A helical minibinder against a bacterial DUF218 domain-containing protein

The surface that this binder covers on a bacterial DUF218 domain-containing protein is part helix and part loop. It brings together the first residues of the chain, a loop that runs into the start of a later helix, and a stretch near the C-terminus, mixing hydrophobic side chains with polar groups.

Target sequence: MTSTLKYAAILWEYLSEGRQHETCDLLVVCGSYDLRVCDYACELLRKGVAGHLLFTGNTGNWTRHLWDKTEAEVFARRALDLGILHEQFSLEKRATNFAENIAFTKEMFPQIKSATFLTKPNSIRRVKLTLPIQWPGLDAWVDAPSYCFPEQTSNQVGVLGLIDEMVGDVQRIMLYPEKGFQIGEELPKKVEAAWRHLIELGFKNHLTS

Starting binder, 64 residues: SEEDKIIYELMKKIAADAFHGLHRALIKAMEKYGVGEETEIELISIYDKAVKKTHDGIDAWAAR

Predicted complex (target, then binder):
């Protein structure tokens, strides 16, 4: 693996650690550019992990330029194409971030006691850190489809695009606790060093002010 | 059509397999010749663009 990809893999492993699902009341499918999240959610539904899907999401950094429909609607169309029935899912079309994905799910399903949240592998840690703030007391798991970096990177964003995204993901782990969106976590030194190196190489497109 | 769905899936599989092979060959070449990080990024950018253009073309064909 070449030098840039070695640093990026450090971020990938950190961000994607701890994928897990359990039998639960609801599968909450966080919208994104990656239809493999939807495909995995449909697979888990068919296996009986839950009896219902919620597709949640309006737009994100990548999809606002990609689709005319919300992320939830695109995922629902994909699920229908895979044979999922209309009565097996609900839509949440407003959320534009993980905190809203969770909060608006709570509004729609206030009585559930357990859920598995499905997202891209590089979003696992952020969703895990967001859940205790946005839905305290929920028995929650966070999972993602299993695919390898960099070989199986989404063709929608490419390898370099995913590195930009991961640099932004790490930044948000550092900044969002001060904004009250998620619980805090200290970055391992190896992760922080890789993050700084990738920024020096120009991976800055998903950084916030 | 059902035939179009079969062709679409086949084209996607063929493209994915071809680009997976190209990706690994590109990485091996860059390691062998010890390319710097700037060259690495430039070559990965070329690869990323080719992948996206190919998949976009297949998708456009399926939507005709």

The binder's first helix lays His20, His23 and Ile27 across target Glu151, Pro150 and Leu5. Along its second helix, Glu37 and Glu40 meet the target's N-terminal residues, Ile41 and Ile44 cover target Leu5, Val159, Leu160 and Phe203, Asp48 lies against target Gly158 and Val159, and Val51 and His55 reach target Asn155. All structures and outcomes here are computed predictions, not laboratory measurements. Each mutant is made from the running best and compared with it.

Glu37→Met, in the binder's second helix, is predicted to weaken binding. The glutamate hydrogen-bonds to target Ser3 and His197 and rests against Leu201, whereas methionine keeps only the Leu201 contact. Binder Met30 and Glu31 also lose their hold on the target's N-terminus. The site probably needs a hydrogen-bond acceptor as well as a carbon chain, and the starting design remains the running best.

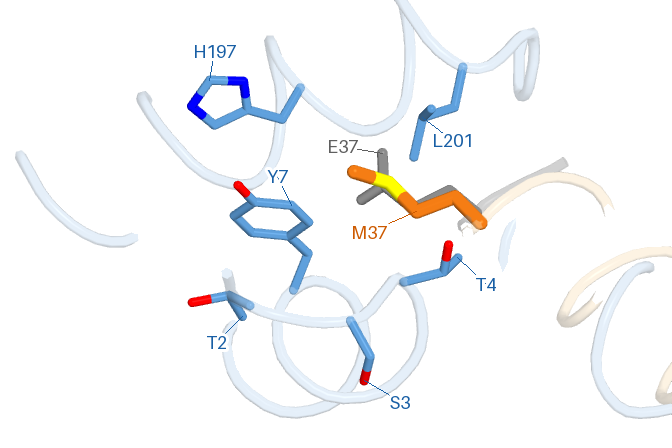
Glu37→Met beside target Ser3, His197 and Leu201, with the old side chain gray, the new one orange and target residues blue. Only one of the repeated predictions is pictured each time, with dashes for its possible hydrogen bonds; the discussion ignores those that don't recur across predictions.

Phe19→Ala and Arg24→Gly, made together in the first helix, rank higher and are both carried forward. Neither original side chain has a lasting contact with the target, and each small replacement only grazes target Glu151. Their neighbours gain more: binder His23 reaches target Val159, and binder Ile27 reaches Pro150 and Glu151. Removing bulk may let the helix settle against the loop, although this mutant cannot apportion the credit.

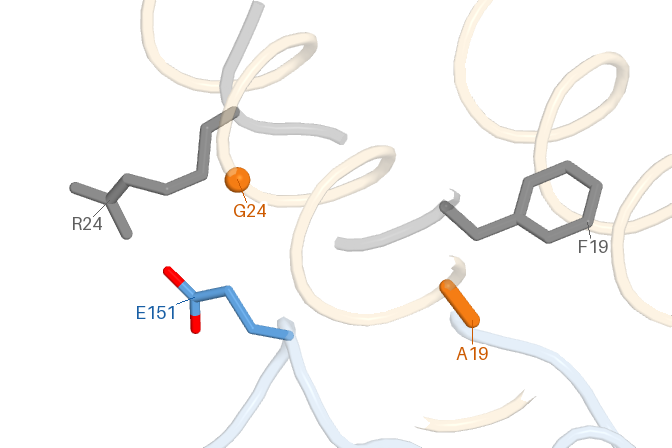
Phe19→Ala and Arg24→Gly near target Glu151.

Ala19→Phe, which restores the ring while keeping Gly24, is predicted to destabilize the complex. Phenylalanine again finds no consistent partner, and binder His20, His23 and Ile27 lose contact with target Gln152, Val159 and Pro150, respectively. Ala19 thus helps in its own right and is kept. Its effect seems indirect, perhaps acting through the seating of the helix.

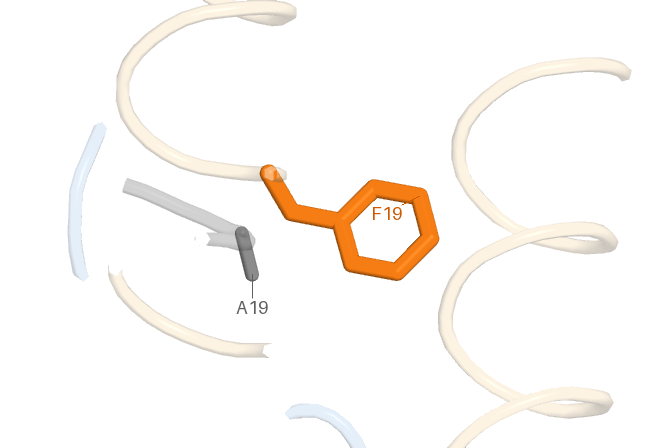
Ala19→Phe, with no target residue close enough to be drawn.

With His23→Asn in the first helix, predicted affinity decreases, so histidine stays. Asparagine gives up target Val159 to lie against Glu151 and hydrogen-bond to its backbone, while binder Met30 loses target Thr2. A new hydrogen bond need not be a net gain, because polar groups must shed water to form it. Here it may fail to repay the lost nonpolar contact.

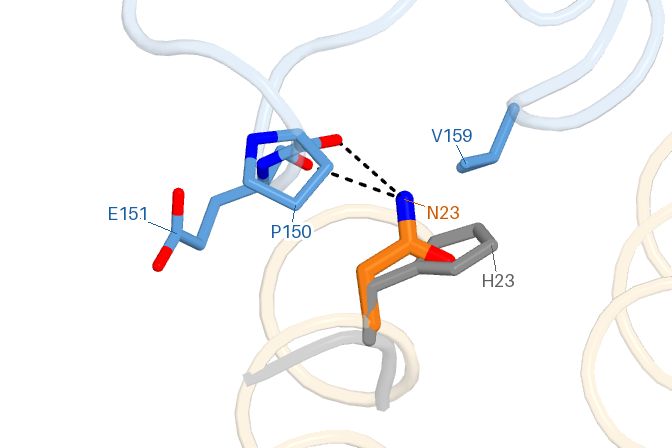
His23→Asn among target Pro150, Glu151 and Val159.

His20→Ala, one turn earlier, is predicted to strengthen binding and joins the running best. Histidine touches target Glu151 and Gln152, and alanine retains only Glu151. Binder Ile27 also loses Glu151, but in the second helix Ile41 gains target Thr4 and Lys52 gains target Gln156. The smaller residue plausibly permits a better overall fit, since the local contacts alone do not explain the gain.

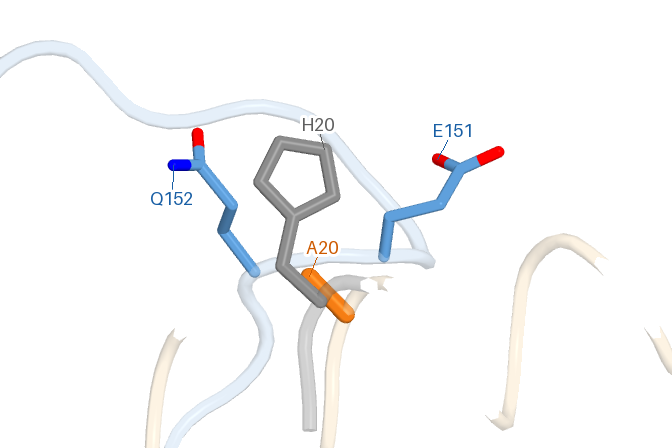
His20→Ala next to target Glu151 and Gln152.

The second-helix pair Ile44→Met and Lys52→Asn ranks far lower and is dropped. Ile44 sits among target Leu5, Val159 and Leu160, and methionine misses Val159. Asn52 trades the contact with target Gln156 for a glancing one with Asn155, while binder Ile41 and Val51 lose target Thr4 and Asn155. A poorer fit of flexible methionine in the hydrophobic patch is a reasonable explanation, but either mutation could be responsible.

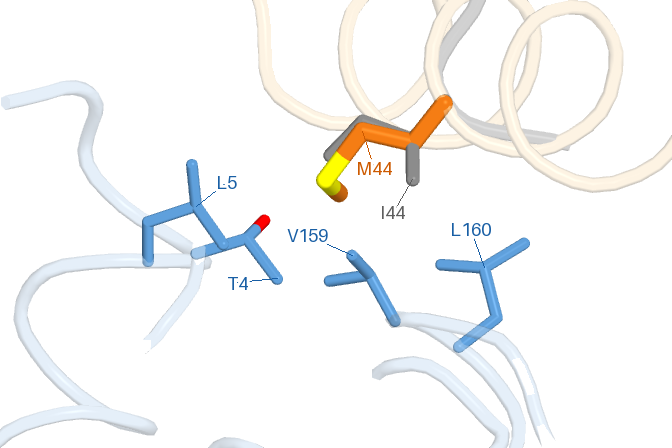
Ile44→Met with target Thr4, Leu5, Val159 and Leu160.

Asp48→Leu with Lys52→Tyr, in the same helix, is predicted to destabilize the complex severely, and neither is kept. The mutant cannot be placed reliably on the target, so its contacts are unknown. In the running best, Asp48 hydrogen-bonds to the backbone of target Val159 and Leu160 at the start of a helix, where free amide NH groups suit a carboxylate. Leucine cannot accept these bonds, though tyrosine's replacement of the lysine beside target Gln156 may also contribute.

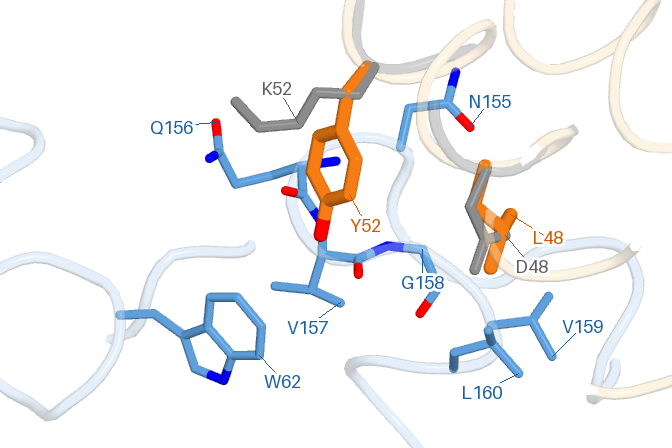
Asp48→Leu and Lys52→Tyr laid onto the earlier design's pose, near target Asn155, Gln156, Gly158, Val159 and Leu160.

His55→Gln, further along the second helix, leaves predicted affinity about the same, and the running best keeps histidine. The ring touches target Asn155 and Gln156 and hydrogen-bonds to the latter; glutamine touches only Asn155. Binder Lys12 also comes near the like-charged target Arg78. That these changes cost so little suggests the bond to Gln156 is dispensable.

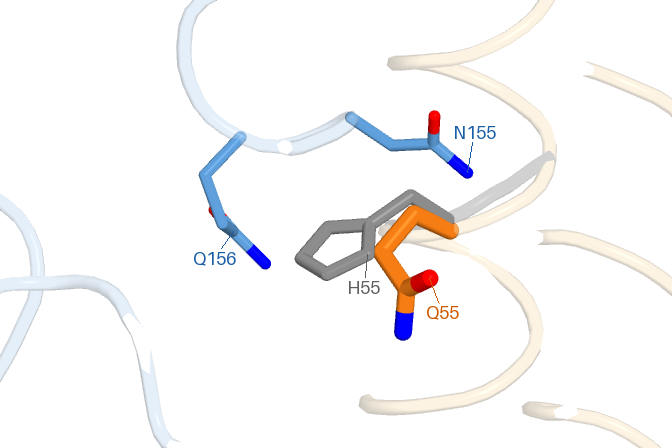
His55→Gln beside target Asn155 and Gln156.

When Ile44→Lys is combined with His55→Phe, predicted affinity decreases sharply and the mutant is set aside. No dependable bound arrangement emerges. Lysine would bring a charge among target Leu5, Val159 and Leu160, and phenylalanine would remove the hydrogen bond to Gln156. Since Gln55 loses that bond harmlessly, the buried charge is the likelier cause, although it is not tested alone.

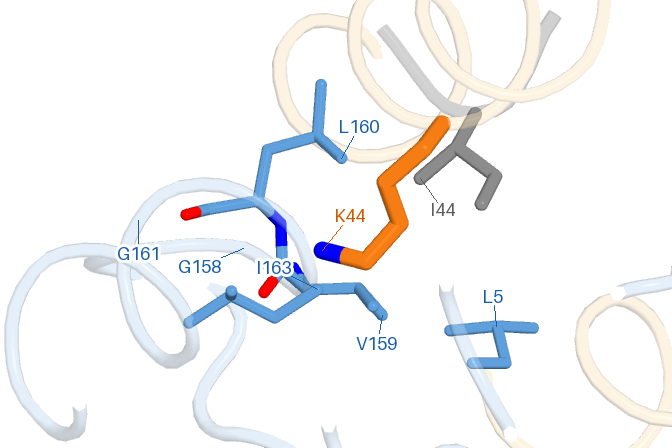
Ile44→Lys laid onto the earlier design's pose, among target Leu5, Val159 and Leu160.

Glu31→Phe, late in the first helix, ranks lower and is not retained. Glutamate only brushes target Met1 and Thr2, while the ring lies against Met1. Elsewhere, binder Lys5 loses a salt bridge to target Asp81, and binder Ile41 and Lys52 part from target Thr4 and Gln156. Chain ends are often mobile, so a contact there may be poor compensation.

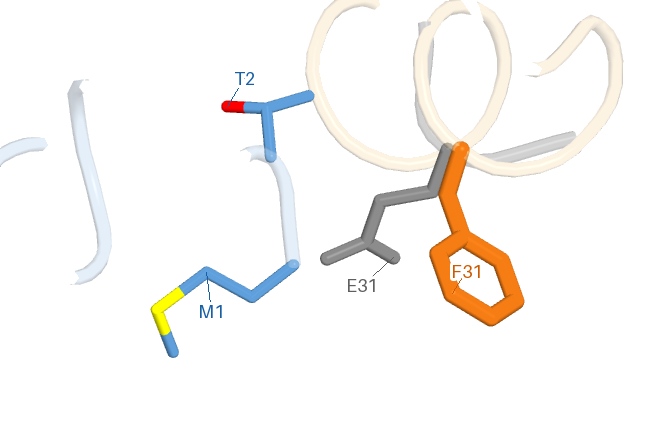
Glu31→Phe at target Met1 and Thr2.

His23→Ile is predicted to stabilize the complex, and this mutant becomes the running best. Where histidine touches target Val159, isoleucine rests against Pro150 and Glu151, though binder Lys52 loses target Gln156. A proline ring and the methylene groups of a glutamate offer a nonpolar surface, which appears to suit an aliphatic side chain better than histidine or asparagine.

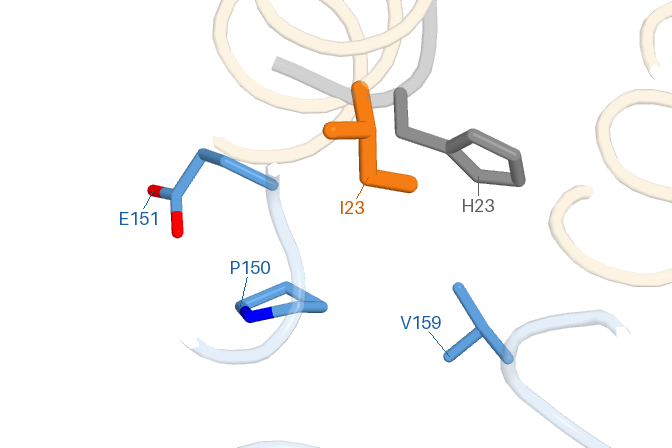
His23→Ile with target Pro150, Glu151 and Val159.

Ile23→Met ranks about level with the running best, which keeps isoleucine. Both side chains contact target Pro150 and Glu151. Because one is branched and the other is not, nonpolar character seems to matter more here than exact shape.

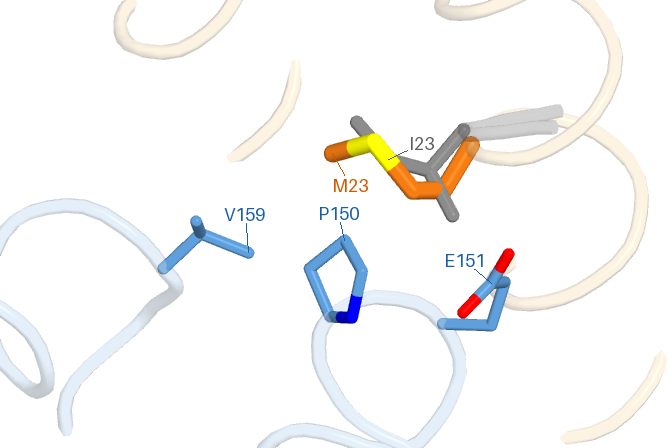
Ile23→Met with target Pro150, Glu151 and Val159.

Asp48→Phe is predicted to weaken binding greatly and is discarded. The ring still touches target Gly158 and also meets Leu160, but the backbone hydrogen bonds to Val159 and Leu160 disappear, and binder Val51 leaves target Asn155. This single mutation isolates position 48 and suggests that hydrophobic contact cannot substitute for capping the target helix.

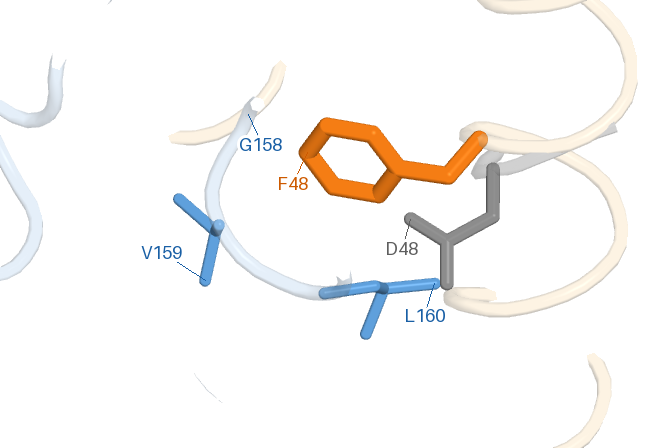
Asp48→Phe near target Gly158, Val159 and Leu160, with the old binder laid onto the new pose.

Asp48→Lys ranks far lower, so aspartate remains. The prediction gives no trustworthy placement for this mutant. Lysine is longer, cannot accept hydrogen bonds from the backbone of target Val159 and Leu160, and would bring a positive charge to the positive end of a helix dipole, all of which probably count against it.

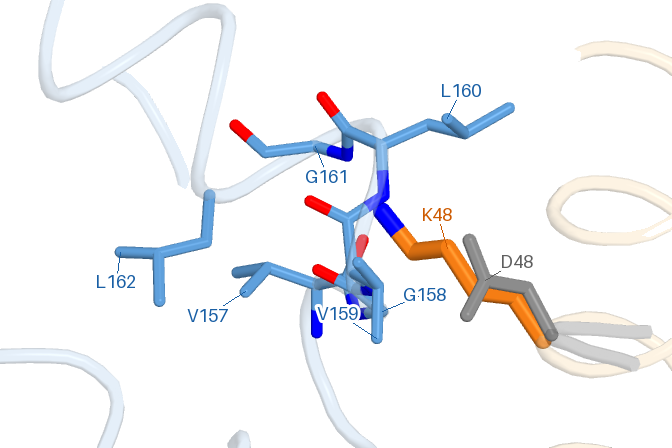
Asp48→Lys laid onto the earlier design's pose, beside target Val157 through Leu162.

With Glu40→Lys and Ile44→Val in the second helix, predicted affinity decreases, and the running best is unchanged. Glu40 hydrogen-bonds to the backbone of target Thr4 and Leu5 and to the Thr4 side chain. Lysine instead bonds to the Met1 backbone and touches Thr2. Valine keeps target Val159 and Leu160 but falls short of Leu5. Binder Glu37 also shifts from target His197 to Thr4, and binder Ile27 loses target Pro150. The loss could reflect the missing carboxylate, the smaller hydrophobic side chain or both.

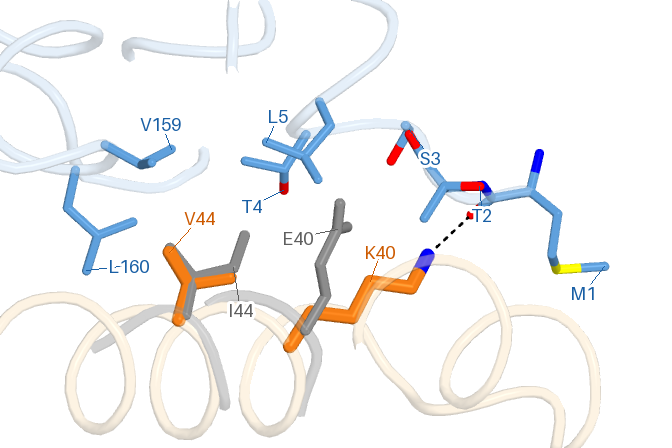
Glu40→Lys and Ile44→Val with target Met1 through Leu5, Val159 and Leu160.

The best design of the series carries Phe19→Ala, His20→Ala, His23→Ile and Arg24→Gly. It ranks far higher than the start, and its interface is predicted with confidence.

Final binder: SEEDKIIYELMKKIAADAAAGLIGALIKAMEKYGVGEETEIELISIYDKAVKKTHDGIDAWAAR

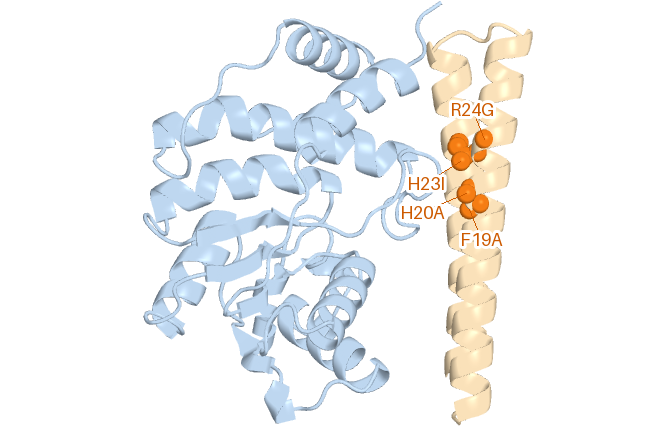
The whole final complex, with the target pale blue, the binder pale orange and side chains that differ from the start as orange spheres.

The predictions favor a binder whose second helix presents carboxylates on either side of a hydrophobic centre. Asp48 caps the target helix at Val159 and Leu160, and every mutant lacking it ranks far lower. Glu37 bonds to target His197, and Glu40 to target Thr4 and Leu5. Between these acids, Ile41 and Ile44 cover target Leu5, Val159, Leu160, Leu201 and Phe203. The case for Glu40 and Ile44 rests on paired mutations, while Ile41, Val51 and the salt bridge from binder Glu9 to target Arg78 are supported only by modelled contacts.

On the first helix, the predictions favor isoleucine or methionine at position 23, against target Pro150 and Glu151, with alanine at 19 and 20. Gly24 accompanies them, though its own contribution is unknown. At the edge of the interface, binder position 55 accepts histidine or glutamine. The changes to avoid, by these predictions, are a hydrophobic or positive residue at 48, methionine at 37, phenylalanine at 19 or 31, asparagine at 23, and probably a charge or altered shape at 44 or a reversed charge at 40.